User: The target is a DUF5753 domain-containing protein from Actinomadura: MSAATKTATAKTCPAWCAGDHADSADYRHHQGRGITPTFGLYASISWSEPLTATARAMDAGPKVFFKVGDGSLSLTAQQATDLAEVMEELERDDAAGLLRDMVARIERAS

The starting binder is this nanobody: DVQLVESGGGLVQPGGSLRLSCAASESIAGIFLMAWYRQGPGEQRELVAVIADDGQTLYADSVKGRFTISRDNAKNMVYLLMSNLRPEDTAVYYCNRPLHEPWGQGTQVTVSS

Where does it sit on the target?

Expert: It is modelled against a target helix running from Gln79 to Leu90 and the neighbouring strand residues Gly71 and Leu75. Numbering is sequential along each chain, not by an antibody scheme. All structures and binding effects here come from predicting and scoring the complex, not from measurement.

User: With the starting binder as the reference, what does Asp54Ser in CDR2 do?

Expert: Predicted affinity rises, and this variant becomes the reference. Asp54 only grazes target Ser72 and Leu73, and serine grazes just Leu73, so contacts do not explain the gain. Shedding a negative charge near an acidic site may help.

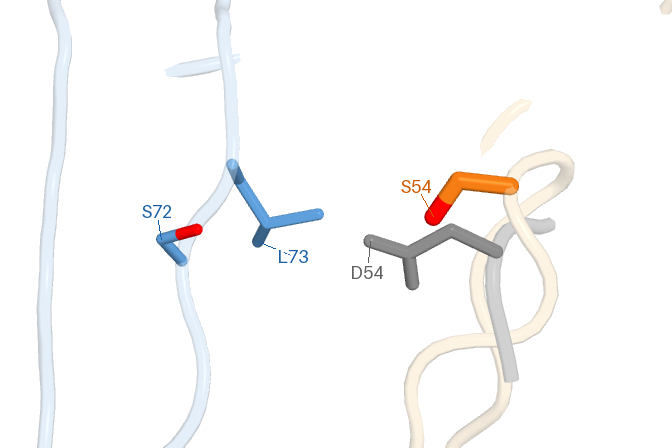
Asp54Ser beside target Ser72 and Leu73, with the old side chain gray, the new one orange and target residues blue. Throughout, dashed lines are the polar contacts of just the one model drawn; the discussion ignores those that don't recur across predictions.

User: What about Phe32Ile in CDR1 together with Leu99Asn in CDR3?

Expert: The variant ranks far lower and is dropped. In the reference, Phe32 rests on target Leu75, Gln79 and Asp82, and Leu99 on target Glu85. The variant has no reliable predicted placement, and this pair alone cannot show which substitution is responsible.

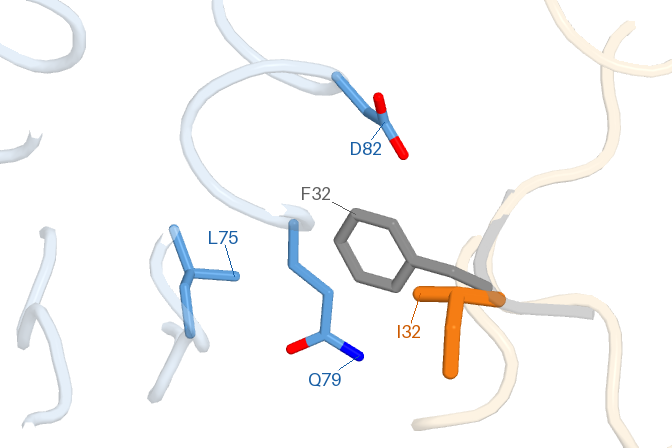
Phe32Ile near target Leu75, Gln79 and Asp82, with the variant laid onto the earlier design's pose.

User: And Ser54Asn?

Expert: Predicted affinity is about level, so Ser54 stays. Serine brushes target Leu73, while asparagine also brushes Ser72. Either neutral polar side chain seems acceptable at this edge of the interface.

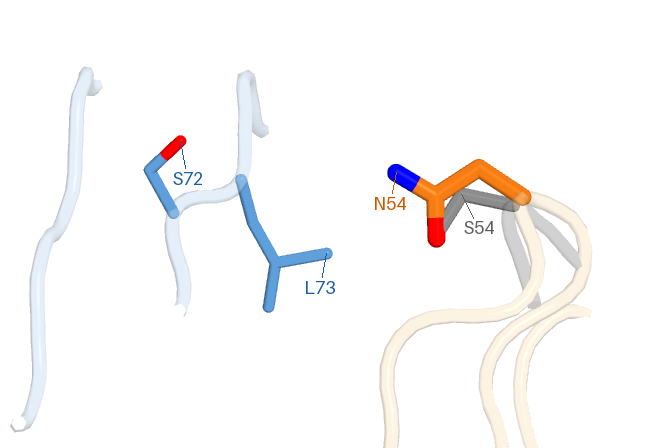
Ser54Asn beside target Ser72 and Leu73.

User: How does Leu58Thr in CDR2 fare?

Expert: It underperforms badly in silico, and Leu58 is kept. Leucine lies against Met87 on the target helix, whereas the threonine variant cannot be placed with confidence. A shorter, polar side chain probably covers this hydrophobic surface poorly.

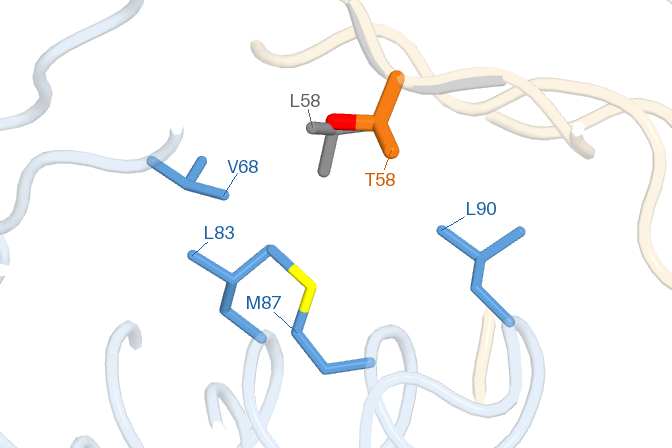
Leu58Thr laid onto the earlier design's pose, with target Val68, Leu83, Met87 and Leu90.

User: What happens with Asp53Gln, in the same loop?

Expert: Predicted affinity falls, so Asp53 remains. Neither side chain keeps a steady contact with the target, leaving the loss unexplained. Removing a negative charge from this loop is evidently not always favorable.

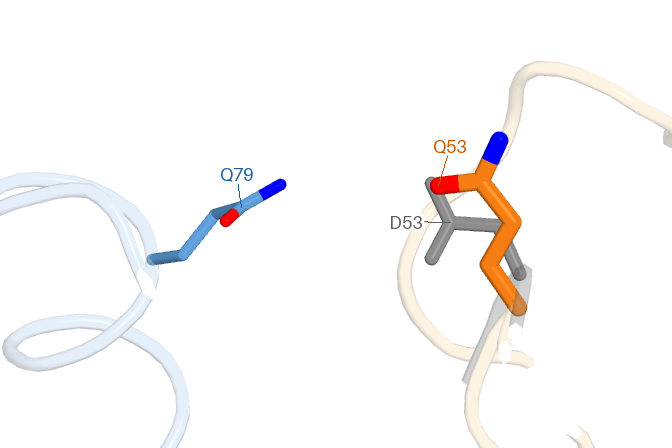
Asp53Gln with target Gln79.

User: What if Ala52Thr in CDR2 is combined with Leu99Thr?

Expert: The pair outperforms the reference in silico, and both substitutions carry forward. Ala52 hardly reaches target Leu73, but threonine, with its branching methyl group, packs against it. Binder position 99 meets target Glu85 before and after, and binder Leu33 gains contact with target Asp82. Better filling at 52 is a plausible cause, though neither substitution can be credited alone.

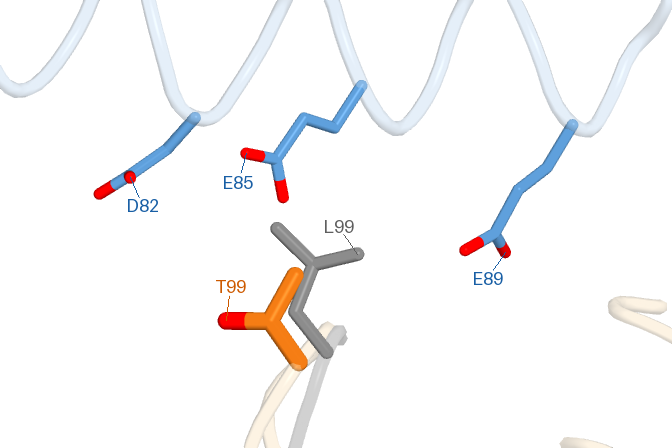
Leu99Thr with target Asp82, Glu85 and Glu89.

User: What does Gln56Phe do in CDR2?

Expert: Predicted affinity is higher, making this the new reference. Gln56 lies on target Gly71 and Leu73 and hydrogen-bonds to the Ser72 backbone. Phenylalanine gives up that bond but extends the packing to target Val68. A hydrogen bond from binder Tyr37 to target Glu89 also disappears. Covering the nonpolar strand surface with a ring appears to outweigh both losses.

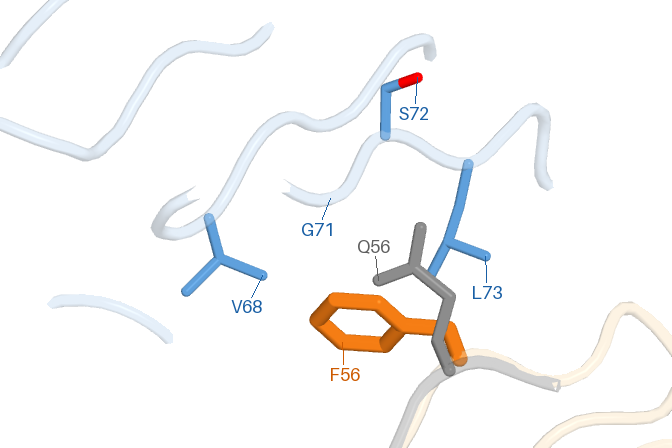
Gln56Phe with target Val68, Gly71, Ser72 and Leu73.

User: And Val50Tyr, at the start of CDR2?

Expert: It is far inferior by the score, so Val50 stays. Valine sits against Val86 on the target helix, and with tyrosine no dependable arrangement of the complex emerges. The large ring probably does not fit where the two valines meet.

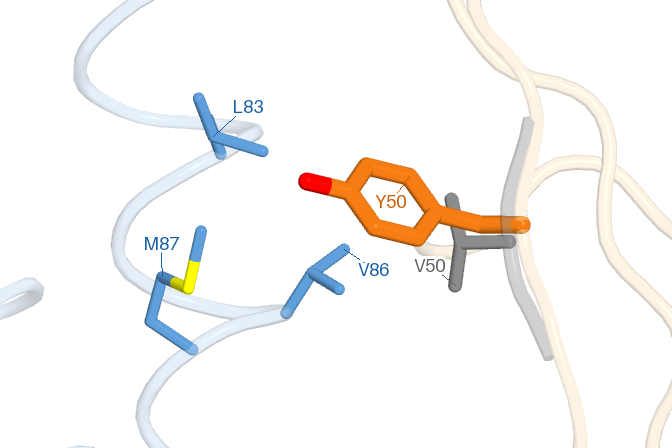
Val50Tyr with target Leu83, Val86 and Met87.

User: How about Leu33Phe in CDR1 plus Phe56Tyr?

Expert: This variant ranks lower and is set aside. Leu33 contacts target Asp82, and phenylalanine adds Leu83. Tyr56 keeps the packing on target Val68, Gly71 and Leu73 and adds a hydrogen bond to the Val68 backbone, while binder Tyr37 regains its bond to target Glu89. These added contacts do not account for the decline.

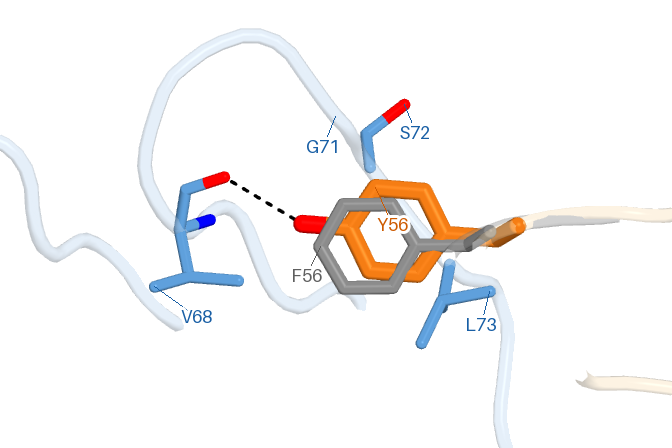
Phe56Tyr with target Val68, Gly71, Ser72 and Leu73.

User: What does Leu33Phe do alone?

Expert: Predicted affinity is lower, and Leu33 is retained. The ring again reaches target Leu83 as well as Asp82, but may be too bulky to sit comfortably against the helix. This substitution could therefore explain the preceding pair's loss.

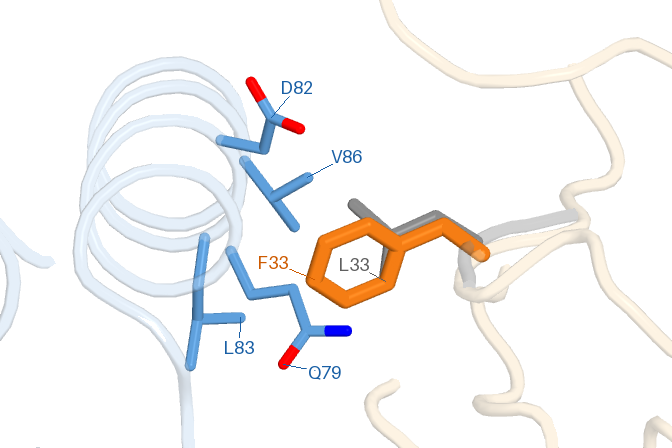
Leu33Phe with target Gln79, Asp82, Leu83 and Val86.

User: And Leu33Ile?

Expert: It ranks about the same, leaving the reference unchanged. Isoleucine keeps target Asp82 and adds Leu83 and Val86, and binder Tyr37 gains packing and a hydrogen bond with target Glu89. An aliphatic side chain of leucine's size seems to suit the position, although the extra contacts bring no clear advantage.

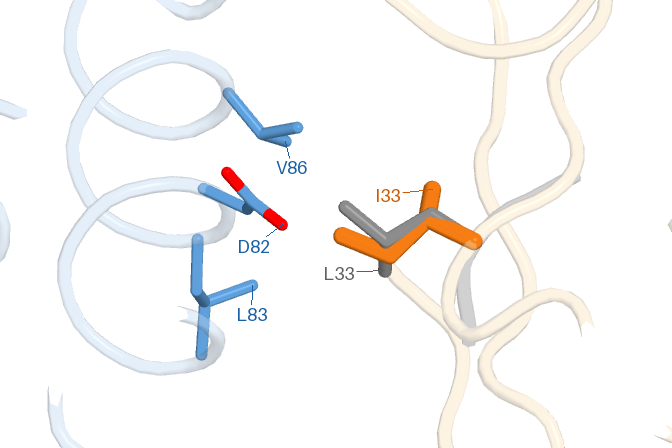
Leu33Ile with target Asp82, Leu83 and Val86.

User: What about Phe56Tyr by itself?

Expert: Predicted affinity is essentially unchanged, so Phe56 stays. Both rings cover target Val68, Gly71 and Leu73. Tyrosine also hydrogen-bonds to the Val68 backbone, which may only repay the cost of taking its hydroxyl out of water.

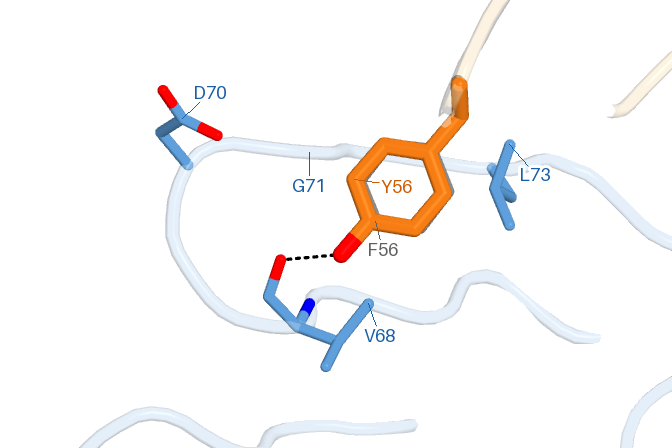
Phe56Tyr with target Val68, Asp70, Gly71 and Leu73.

User: How does Phe32Ser compare?

Expert: Predicted affinity falls sharply, and the variant is discarded. Phe32 spans target Leu75 on the strand and Gln79 on the helix, and with serine the binder's placement becomes uncertain. A small polar group presumably cannot replace that broad packing surface.

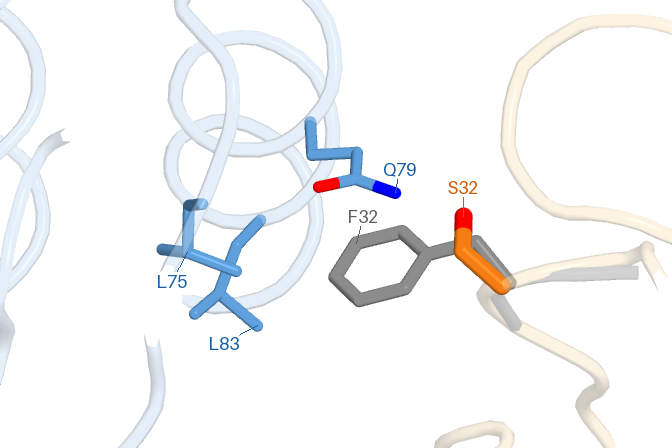
Phe32Ser with target Leu75, Gln79 and Leu83.

User: What comes of Leu33Asn?

Expert: The variant ranks far below the reference, which keeps Leu33. Leucine packs against target Asp82, whereas asparagine only skims it. Although aspartate is charged, this spot appears to favor nonpolar packing against its carbon atoms over a polar partner of similar size.

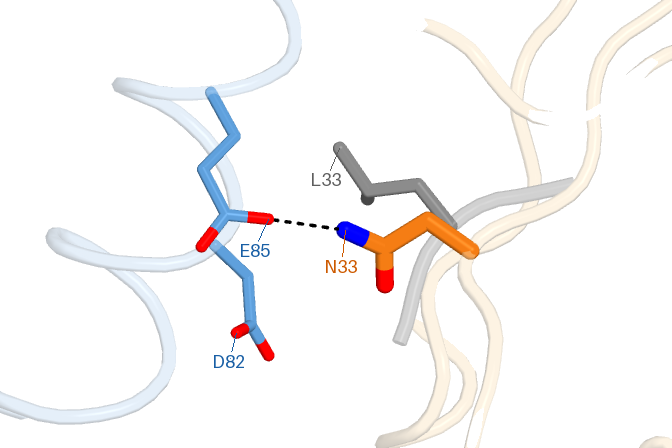
Leu33Asn near target Asp82 and Glu85, with the old binder laid onto the new pose.

User: And Leu58Ile?

Expert: The two are comparable by the score, and Leu58 remains. Both isomers lie against target Met87 and Leu90. Since isoleucine branches like threonine, the earlier loss with threonine more likely reflects polarity or smaller size than branching.

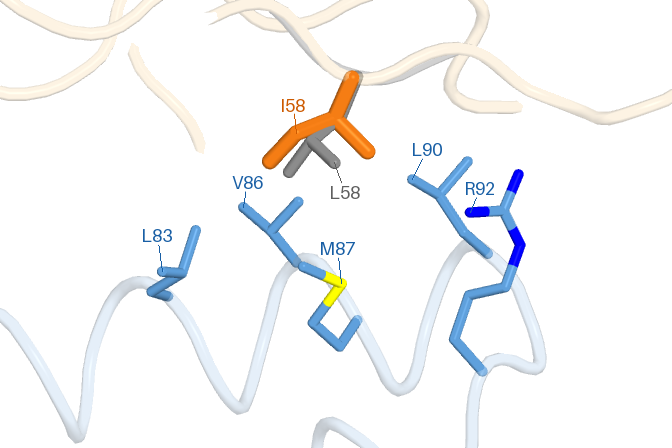
Leu58Ile with target Leu83, Val86, Met87, Leu90 and Arg92.

User: What does Tyr59Arg do, one residue along?

Expert: Predicted affinity holds about steady, so it is not adopted. Tyr59 has only a glancing contact with target Leu90. Arg59 forms a backbone hydrogen bond to target Arg92, and binder Tyr37 bonds to target Glu89 again, with no evident net benefit.

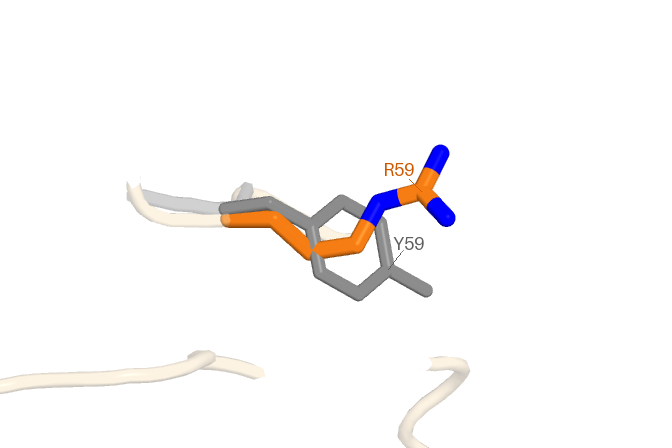
Tyr59Arg, with no target residue close enough to be drawn.

User: How about Thr99Lys in CDR3?

Expert: It performs much like the reference in silico, and Thr99 stays. In this comparison threonine only brushes target Glu85, while lysine packs against it. Opposite charges might be expected to help, but exposure to water may weaken their attraction.

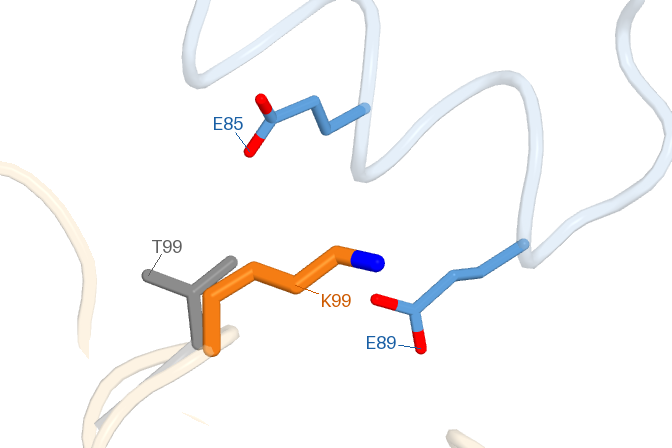
Thr99Lys with target Glu85 and Glu89.

User: What happens with Thr52Tyr?

Expert: It underperforms by a wide margin in silico, so Thr52 is kept. Tyrosine retains threonine's contact with target Leu73 and reaches Leu83, but binder Leu33 loses target Asp82 and binder Val50 loses target Val86. The ring may act as a wedge, holding those residues off the helix.

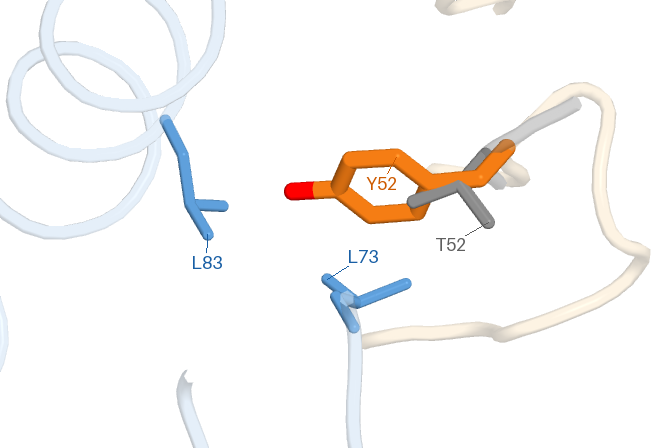
Thr52Tyr with target Leu73 and Leu83.

User: And Phe32Ile on its own?

Expert: Predicted affinity is far lower, and Phe32 remains. Isoleucine keeps target Gln79 but loses Leu75, and binder Phe56 loses target Leu73. Hydrophobicity alone seems insufficient without the ring's reach. This substitution may also explain the earlier loss when it is paired with Leu99Asn.

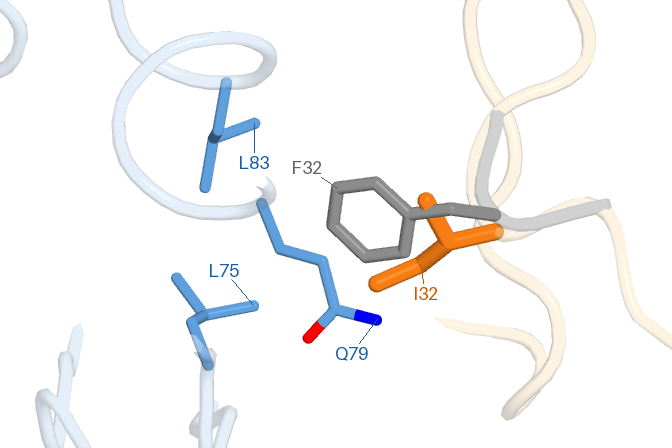
Phe32Ile with target Leu75, Gln79 and Leu83.

User: Which design is best overall?

Expert: The reference carrying Ala52Thr, Asp54Ser, Gln56Phe and Leu99Thr ranks far higher than the starting binder, and its interface is predicted with confidence.

Its sequence is: DVQLVESGGGLVQPGGSLRLSCAASESIAGIFLMAWYRQGPGEQRELVAVITDSGFTLYADSVKGRFTISRDNAKNMVYLLMSNLRPEDTAVYYCNRPTHEPWGQGTQVTVSS

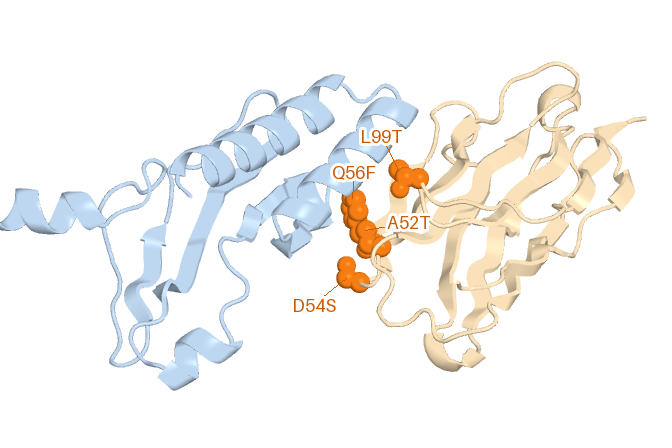
The whole final complex, with the target pale blue, the binder pale orange and side chains that differ from the start as orange spheres.

User: What does this target want from a binder?

Expert: The predictions favor closely fitted, mostly nonpolar packing across the helix and the adjoining strands. Aromatic rings suit two binder positions: Phe32 bridges target Leu75 and Gln79, and phenylalanine or tyrosine at 56 covers target Val68, Gly71 and Leu73.

Along the helix they favor aliphatic side chains, with leucine or isoleucine at binder 33 against target Asp82 and at binder 58 against target Met87 and Leu90. Compact residues suit binder 50 and 52, where valine meets target Val86 and threonine meets target Leu73. Binder Leu47 and Pro98 also rest on the helix, though no variant tests them. At the edges, binder 54 does better with serine or asparagine than with aspartate, and binder 99 accepts threonine or lysine.

The predictions argue against replacing the ring at binder 32 with serine or isoleucine, putting large rings at 33, 50 or 52, placing small polar residues at 33 or 58, and exchanging Asp53 for glutamine. They favor a side chain of fitting size and character over one that merely adds a contact or hydrogen bond.